The target is a DUF3168 domain-containing protein from Xylanimonas, possibly a single domain of it.

Target sequence: MTAPDVLHTALMTRLRAITSLQVFEFQVPDKPPADGQGRVYPYAVVWPGAGTPGPESTVTGASGDMWAASVNVAAGDPAWVLPAVTLVRQALSLLTLAPGITLTEVPLGGVVTKDPDVAPARWFLPTSWAALTP

Starting minibinder sequence: HHHSDEEDQAELNQIIQDFFKYMKQATKELEEDKDSKKGKKKIKKLKKKLRKILIEADEFLAENPDSKDELIPSLKHIQEAAKDLIAEN

Here is the predicted structure of the unmutated complex.
């Protein structure tokens, strides 16, 4: 069984290869890089999840662990968020984190939302990712 | 279509990626090193890269005038941000 920290490292390595995207773990610096108008450049914040029971779609009732991570994509301009989400989706869709462990997106149905309490202004879209660990 | 949808999507994604890559680099150099000879040269080179990407973006839009890709409005916003960066510095 592949350890969750190995899966987290593989996810972070893939995201950090996207040179147009800033990638943070757990929290964002108070003043992330921004343009001359104070619009924060696109970034992602990654939150690894603990393992959870797998989806209960099995006929036999067998289960495996589900590794999950949240990738919150944000920027200082709402028009910049979706391009960054596209880059994240392209990088992570069907990514093999380890032998036999493939990442898939868990649809959340959210919309780009303004964070009302942060300056400079941030707009974000959470994305959720999961992999079944044998 | 003269190009496949997959090829057009890949090109659009690459243009957007290049904009953010070089805009972010230029902003960092402007904040850290704009007054040195080395910093000024690097900023000039990054502005030249941004001007080239602006041409590529205009060509993409001209070749795909009917595109319904969700990222087309975002590309136009990013083009304006790049023009502002070049003009202000």
């Amino acid at each position: 069984m592949t350890a969750p920290d190995v899966l987290h490292t593989a996810l972070m390595t893939r995201l950090r290869a996207i040179t147009s995207l800033q990638v943070f773990e757990f929290q964002v610096p108070d003043k992330p890089p921004a343009d001359g108008q104070g619009r924060v450049y696109p970034y992602a914040v990654v939150w690894p999840g603990a393992g959870t029971p797998g989806p209960e779609s099995t006929v036999t009732g067998a289960s495996g662990d589900m590794w999950a991570a949240s990738v919150n994509v944000a920027a200082g301009d709402p028009a910049w968020v979706l391009p960054a989400v596209t880059l994240v989706r392209q990088a992570l869709s069907l990514l093999t984190l380890a032998p036999g462990i493939t990442l898939t997106e868990v649809p959340l149905g959210g919309v780009v939302t303004k964070d009302p309490d942060v300056a400079p202004a941030r707009w974000f879209l959470p994305t959720s990712w999961a992999a079944l660990t044998p | 279509h003269h190009h496949s949808d997959e090829e057009d999507q890949a090109e659009l994604n690459q243009i957007i990626q290049d904009f953010f890559k070089y805009m972010k680099q230029a902003t960092k150099e402007l904040e850290e090193d704009k007054d040195s000879k080395k910093g000024k040269k690097k900023i000039k080179k990054l502005k030249k890269k941004l001007r080239k990407i602006l041409i590529e973006a205009d060509e993409f839009l001209a070749e795909n005038p009917d595109s319904k890709d969700e990222l087309i409005p975002s590309l136009k916003h990013i083009q304006e941000a790049a023009k502002d960066l070049i003009a202000e510095n």

All structures and binding outcomes here are computational predictions, and none has been measured.

## Step 1: Phe20, Glu70 and Ser74

The starting design, our first reference, receives tryptophan in place of Phe20, methionine in place of Glu70 and valine in place of Ser74. Phe20 rests against the target's Pro42 and Trp80, Glu70 has no steady contact, and Ser74 hydrogen-bonds to the target's Ala79 backbone beside Pro83.

What these replacements do to predicted binding is weaken it. The variant finds no reliable pose, so the cause is unclear, though valine cannot make serine's hydrogen bond.

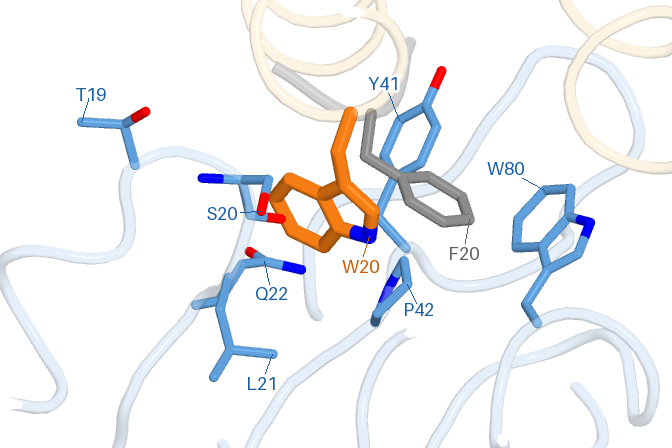
Tryptophan in place of Phe20, overlaid on the reference pose near the target's Tyr41, Pro42 and Trp80, with the old side chain gray, the new one orange and target residues blue. Throughout, dashed lines are the polar contacts of just the one model drawn; some don't hold up in repeat predictions, and the text doesn't count them.

## Step 2: Ile78 and Ala81

On the binder's third helix, glutamine goes in place of Ile78, which grazes the target's Trp80 and Pro83, and asparagine in place of Ala81, which grazes Arg39 and Trp80.

Computed binding deteriorates against the reference. No dependable pose emerges, but polar amides may be poor neighbors for the target's tryptophan ring here.

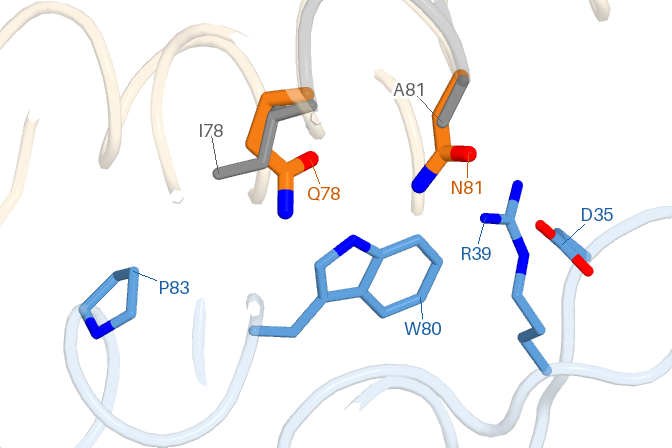
Glutamine in place of Ile78 and asparagine in place of Ala81, overlaid on the reference pose near the target's Arg39, Trp80 and Pro83.

## Step 3: Ser74 and Ala81

The binder takes methionine in place of Ser74, the hydrogen-bond partner of the target's Ala79 backbone, and leucine in place of the lightly touching Ala81.

Predicted affinity goes down, and the pose is uncertain. Both side chains grow, so crowding is possible, and position 74 again loses its hydroxyl.

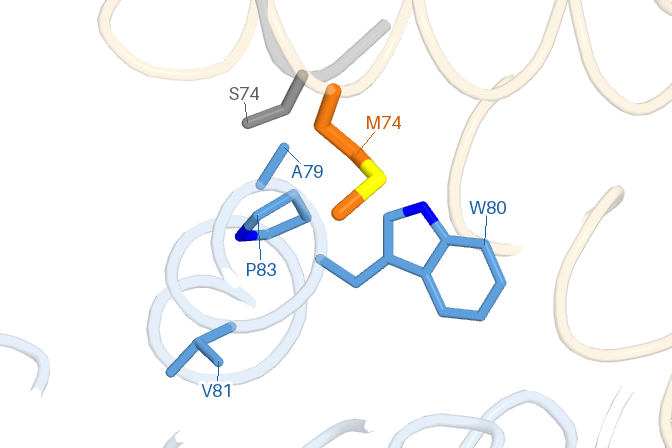
Methionine in place of Ser74, overlaid on the reference pose near the target's Ala79, Trp80 and Pro83.

## Step 4: Gln17 and Lys21

The binder's first helix gets arginine in place of Gln17, which lies against the target's Ser20 and Leu87, and isoleucine in place of Lys21, which brushes Thr19 and Ser20.

With this pair, modelled binding gets worse. Without a trustworthy pose, the contacts offer no explanation.

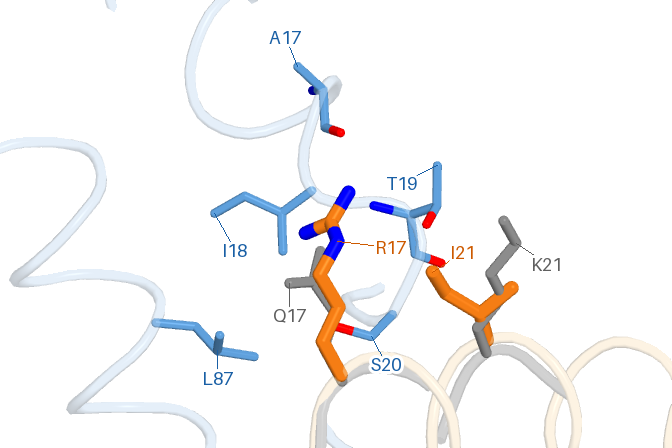
Arginine in place of Gln17 and isoleucine in place of Lys21, overlaid on the reference pose near the target's Thr19, Ser20 and Leu87.

## Step 5: Asn13

Here leucine goes in place of Asn13, a first-helix residue that hydrogen-bonds to the target's Gln90.

The variant is predicted to bind far more tightly and becomes the reference. Leu13 nestles against the target's Thr86 and Leu87, and covering that nonpolar surface is probably worth more than the lost hydrogen bond. Elsewhere, the binder's Lys24 reaches the target's Ser20, Ala81 meets Trp80, and Asp84 forms a salt bridge with Arg39.

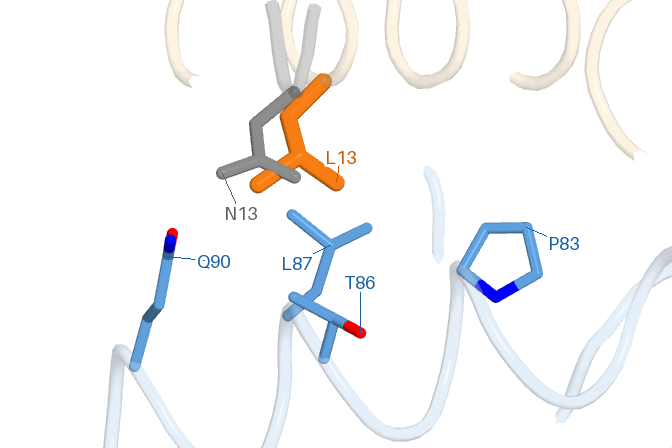
Leucine in place of Asn13, with the target's Pro83, Thr86, Leu87 and Gln90.

## Step 6: Lys24 and His77

The binder takes leucine in place of Lys24 and asparagine in place of His77. Lys24 hydrogen-bonds to the target's Thr19 backbone and lies along Ser20, Gln22 and Tyr41, while His77 rests on the target's Ala79.

The pair strengthens predicted binding, and both replacements are carried forward. Leu24 sits among the target's Gln22, Pro33 and Tyr41. Asn77 stays on the target's Ala79 and adds hydrogen bonds to its Arg39, Asp77 and Trp80. The binder's Lys28 also reaches the target's Pro33, although Met23 loses a backbone hydrogen bond to the target's Tyr41 and Asp84 loses its salt bridge. Either the nonpolar packing or the polar network could explain the gain.

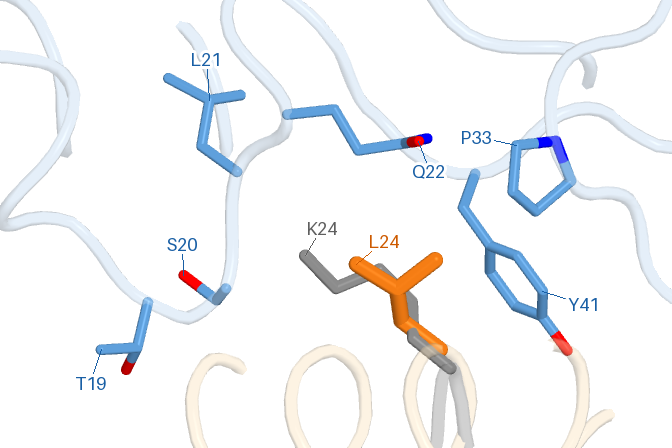
Leucine in place of Lys24, with the target's Gln22, Pro33 and Tyr41.

## Step 7: Phe20 and Leu46

Leucine goes in place of Phe20, which now touches the target's Ser20, Pro42 and Trp80, and tyrosine in place of Leu46, a second-helix residue with no steady target contact.

Computed binding holds steady, so the reference stays. Leu20 keeps only the target's Pro42, the binder's Ile78 settles against Trp80, and Tyr46 finds no lasting partner. An aromatic ring seems dispensable at binder position 20.

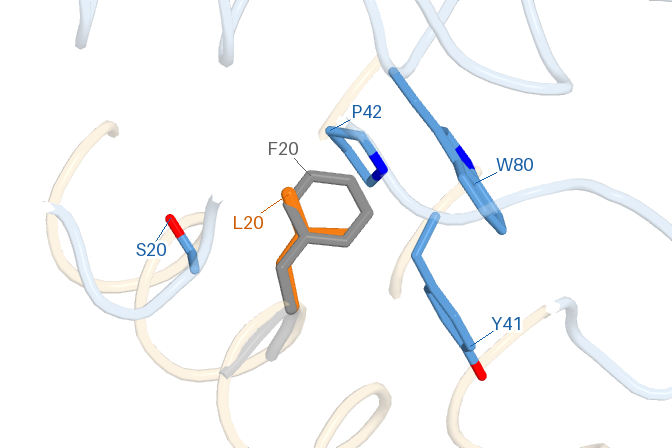
Leucine in place of Phe20, with the target's Ser20, Tyr41, Pro42 and Trp80.

## Step 8: Glu31, Glu70 and Ala81

The binder gets lysine in place of Glu31, lysine in place of Glu70 and leucine in place of Ala81. Glu31 skims the target's Pro33 and Ala34, Glu70 now leans on Leu82, and Ala81 grazes Asp35, Arg39 and Trp80.

Predicted affinity falls sharply. Lys31 has no steady contact, Lys70 stays on the target's Leu82, and Leu81 presses against its Asp35 and Trp80. Hydrogen bonds disappear from the binder's Asn77 to the target's Asp77 and from the binder's Asp84 to the target's Gln37. Leucine may be nudging the third helix away, but the two charge reversals could also matter.

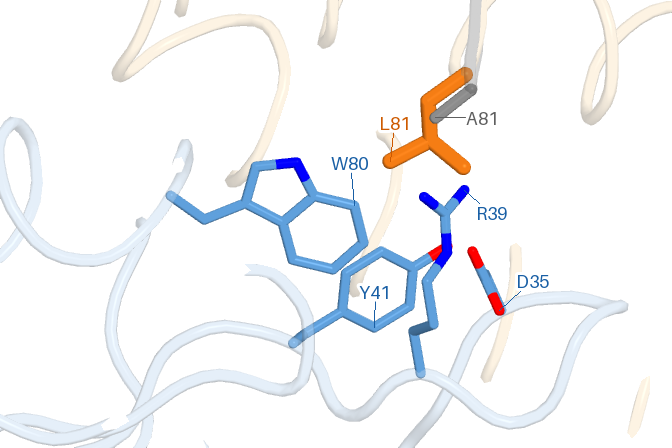
Leucine in place of Ala81, with the target's Asp35, Arg39 and Trp80.

## Step 9: Asn77

Aspartate goes in place of the binder's Asn77, which hydrogen-bonds to the target's Arg39, Asp77 and Trp80 and rests on Ala79.

Modelled binding gets worse. The aspartate keeps the target's Ala79 and Trp80 and forms a salt bridge with Arg39, but it also brings negative charge close to the target's own Asp77. Repulsion probably outweighs the salt bridge, whereas a neutral amide can serve both charged neighbors.

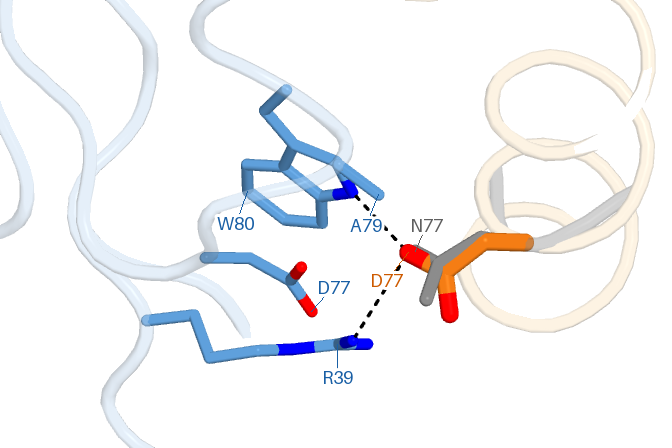
Aspartate in place of the binder's Asn77, with the target's Arg39, Asp77, Ala79 and Trp80.

## Step 10: Lys21 and Leu71

The binder takes glutamate in place of Lys21, which lies against the target's Thr19 and Ser20, and glutamate in place of Leu71, which covers Leu82 and Pro83.

This variant is expected to bind much less tightly than the reference, and it has no convincing pose. Putting a charge on the target's nonpolar Leu82 and Pro83 is a plausible cause, though the replacements cannot be separated.

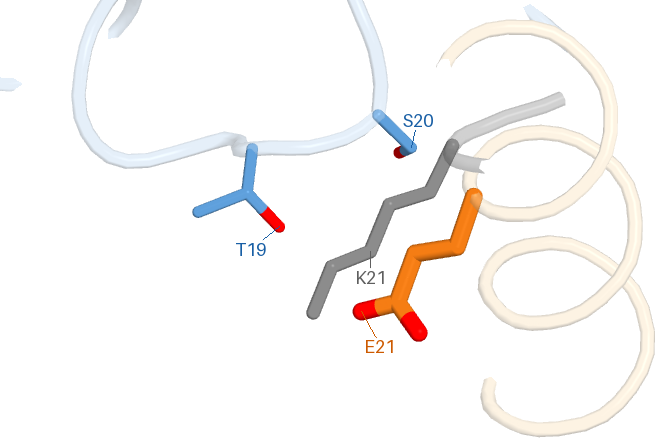
Glutamate in place of Lys21, with the target's Thr19 and Ser20.

## Step 11: Lys28 and Glu31

Alanine goes in place of the binder's Lys28, which lies on the target's Pro33, and isoleucine in place of Glu31, which skims Pro33 and Ala34.

The effect on predicted binding is to weaken it greatly. Neither new residue holds a steady contact. Alanine is presumably too short to reach the proline, but such modest contact losses hardly explain so large a drop.

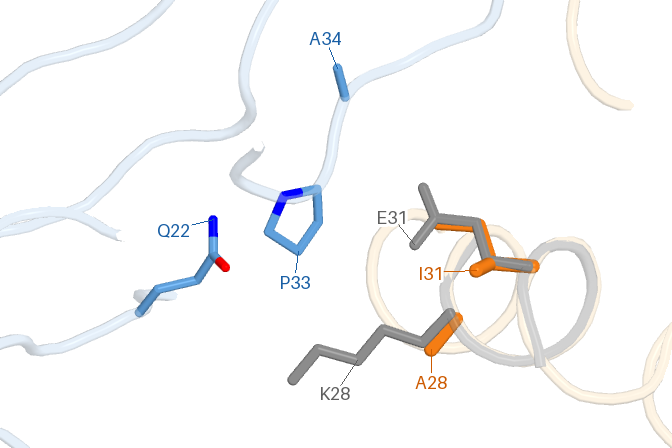
Alanine in place of Lys28 and isoleucine in place of Glu31, with the target's Gln22, Pro33 and Ala34.

## Step 12: Leu24, Glu70 and Ile78

The binder receives isoleucine in place of Leu24, methionine in place of Glu70 and leucine in place of Ile78. Leu24 spans the target's Gln22, Pro33 and Tyr41, Glu70 leans on Leu82, and Ile78 just reaches Trp80.

Computed binding deteriorates. Met70 keeps the target's Leu82 and Leu78 lies against Trp80, but Ile24 retains only Tyr41. Branching nearer the backbone may spoil the fit at position 24.

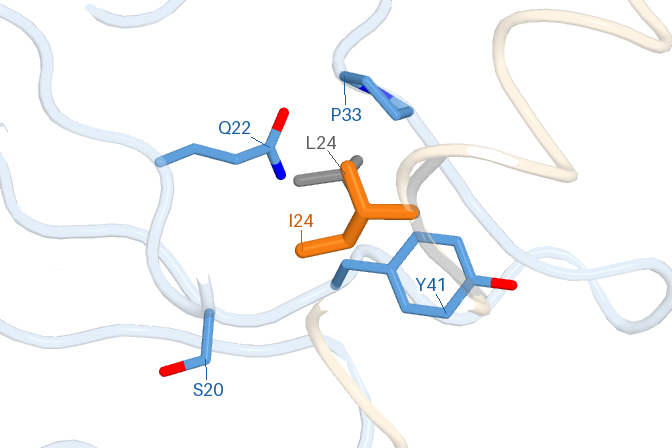
Isoleucine in place of Leu24, with the target's Gln22, Pro33 and Tyr41.

## Step 13: Leu13, Phe20 and Leu24

The first helix gets alanine in place of Leu13, tryptophan in place of Phe20 and isoleucine in place of Leu24. The old residues cover, respectively, the target's Thr86 and Leu87; Ser20, Pro42 and Trp80; and Gln22, Pro33 and Tyr41.

Predicted affinity drops steeply, and no reliable pose remains. Alanine gives up the bulk that helped in step 5, and the other two replacements have each appeared in a weaker variant, so all three are suspects.

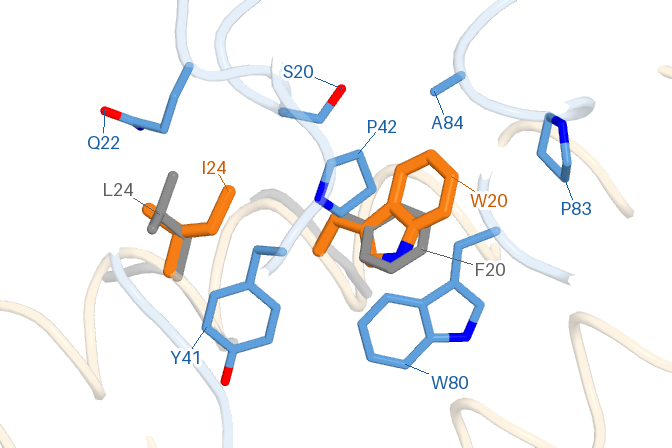
Tryptophan in place of Phe20 and isoleucine in place of Leu24, with the target's Gln22, Tyr41, Pro42 and Trp80.

## Step 14: Gln17, Leu24 and Asn77

The binder takes aspartate in place of Gln17, phenylalanine in place of Leu24 and aspartate in place of Asn77. Gln17 touches the target's Ser20 and Leu87, Leu24 its Gln22, Pro33 and Tyr41, and Asn77 its Arg39, Asp77, Ala79 and Trp80.

For this combination, modelled binding gets worse. Asp17 adds hydrogen bonds to the target's Thr19 and Ser20, and Phe24 keeps leucine's partners. The binder's Met23 regains its backbone hydrogen bond, while Lys28 leaves the target's Pro33. The like-charge encounter from step 9 returns and could account for the loss by itself.

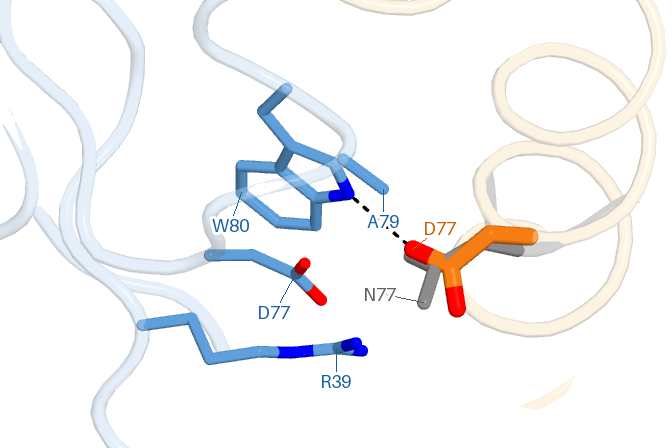
Aspartate in place of the binder's Asn77, with the target's Arg39, Asp77, Ala79 and Trp80.

## Step 15: Ala10, Gln17 and Phe20

Glutamine goes in place of the binder's Ala10, aspartate in place of Gln17 and leucine in place of Phe20. Ala10 has no steady contact, Gln17 touches the target's Ser20 and Leu87, and Phe20 its Ser20, Pro42 and Trp80.

The variant is predicted to bind more tightly and becomes the reference. Gln10 hydrogen-bonds to the target's Gln90, Asp17 bonds to Thr19 and to Ser20, including its backbone, and Leu20 lies on Pro42 and Trp80. The binder's Met23 regains its backbone bond to the target's Tyr41 and reaches Trp80, while Ser74 closes on Ala79. Since Leu20 looked neutral in step 7, the new hydrogen bonds may be responsible, but no replacement is isolated.

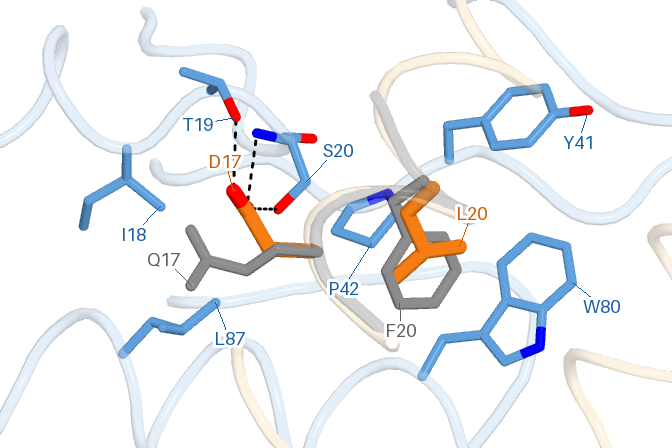
Leucine in place of Phe20 and aspartate in place of Gln17, with the target's Thr19, Ser20, Pro42, Trp80 and Leu87.

## Step 16: Thr27

Phenylalanine goes in place of the binder's Thr27, which both rests on and hydrogen-bonds to the target's Tyr41.

What this does to predicted binding is weaken it. Phe27 touches the target's Pro33 and Tyr41 but cannot make the hydrogen bond. Although the binder's Lys21 reaches the target's Ser20, Asp17 loses its bonds to Thr19 and the Ser20 backbone, and Leu20 leaves Trp80. The bulky ring seems to shift the first helix.

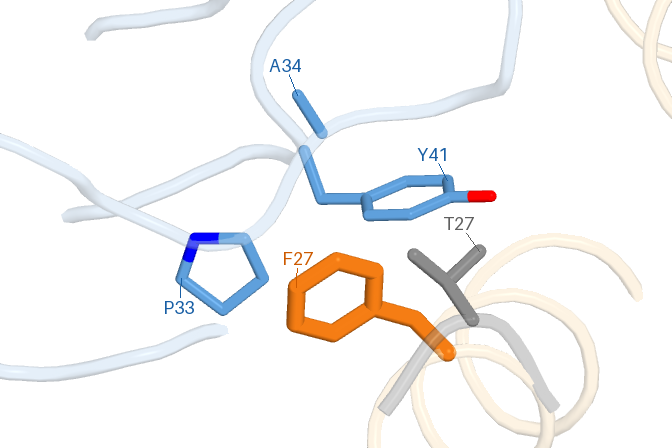
Phenylalanine in place of Thr27, with the target's Pro33, Ala34 and Tyr41.

## Step 17: Leu24

Valine goes in place of the binder's Leu24, which spans the target's Gln22, Pro33 and Tyr41.

Computed binding deteriorates badly. Like isoleucine, valine keeps only the target's Tyr41. The binder's Leu20 and Met23 also lose the target's Trp80, and Ser74 loses its packing against Ala79. Leucine's reach apparently helps seat the wider interface.

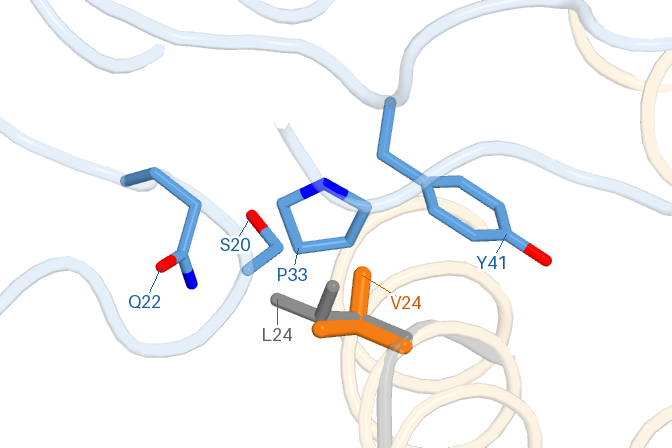
Valine in place of Leu24, with the target's Gln22, Pro33 and Tyr41.

## Step 18: Leu24 and Ala81

The binder takes methionine in place of Leu24, again between the target's Gln22, Pro33 and Tyr41, and valine in place of Ala81, which grazes Asp35, Arg39 and Trp80.

Predicted affinity goes down. Met24 trades the target's Pro33 for Ser20, and Val81 only brushes Arg39. The binder's Lys21 gains the target's Ser20, but Asp17 loses the same bonds as in step 16 and Met23 leaves Trp80. Losing the proline contact may matter, though valine could share the blame.

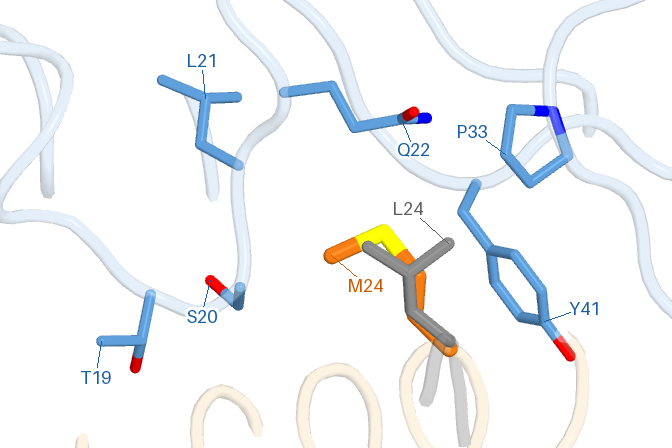
Methionine in place of Leu24, with the target's Ser20, Gln22, Pro33 and Tyr41.

## Step 19: Gln10, Lys21 and Glu88

The binder gets histidine in place of Gln10, threonine in place of Lys21 and glutamine in place of Glu88. Gln10 hydrogen-bonds to the target's Gln90, Lys21 rests on Thr19, and Glu88 skims Gly36.

Modelled binding stays about where it was, and the reference is kept. His10 only grazes the target's Gln90, and Gln88 still skims Gly36. Thr21 hydrogen-bonds to the target's Thr19 and Ser20 backbone, while the binder's Asp17 lets go of Thr19. Gains and losses probably cancel.

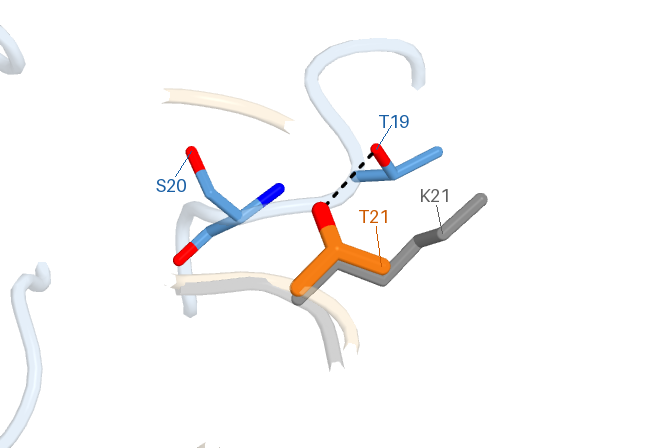
Threonine in place of Lys21, with the target's Thr19 and Ser20.

## The resulting design

The best design is the one from step 15, carrying Gln10, Leu13, Asp17, Leu20, Leu24 and Asn77. It has a confidently modelled interface and is predicted to bind far better than the start.

Final sequence: HHHSDEEDQQELLQIIDDFLKYMLQATKELEEDKDSKKGKKKIKKLKKKLRKILIEADEFLAENPDSKDELIPSLKNIQEAAKDLIAEN

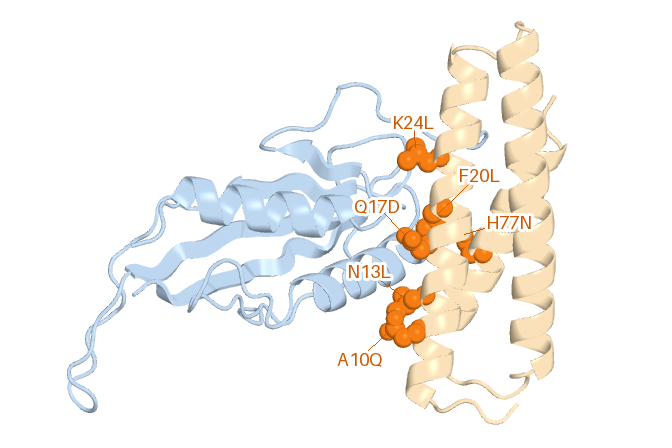
The whole final complex, with the target pale blue, the binder pale orange and side chains that differ from the start as orange spheres.

## What this target wants

The predictions favor a row of medium-sized nonpolar side chains along the binder's first helix. The clearest cases are Leu13 on the target's Thr86 and Leu87, and Leu24 among its Gln22, Pro33 and Tyr41. Between them, the binder's Ile16, Leu20 and Met23 cover the target's Pro83, Pro42 and Trp80, and on the third helix Leu71 covers the target's Leu82 and Pro83.

Around this core, the models favor compact hydrogen-bonding residues: Asp17 at the target's Thr19 and Ser20, Thr27 at its Tyr41, Ser74 at its Ala79 backbone, and a neutral Asn77 beside its Asp77 and Trp80. The binder's Gln10 and Asp84 add bonds to the target's Gln90 and Gln37.

Single replacements argue against valine at binder position 24, phenylalanine at 27 and aspartate at 77. With less certainty, since these came in combinations, the predictions also disfavor tryptophan at 20, a charge at 71, larger nonpolar residues at 74, anything bigger than alanine at 81, and changing Lys28 and Glu31 beside the target's Pro33.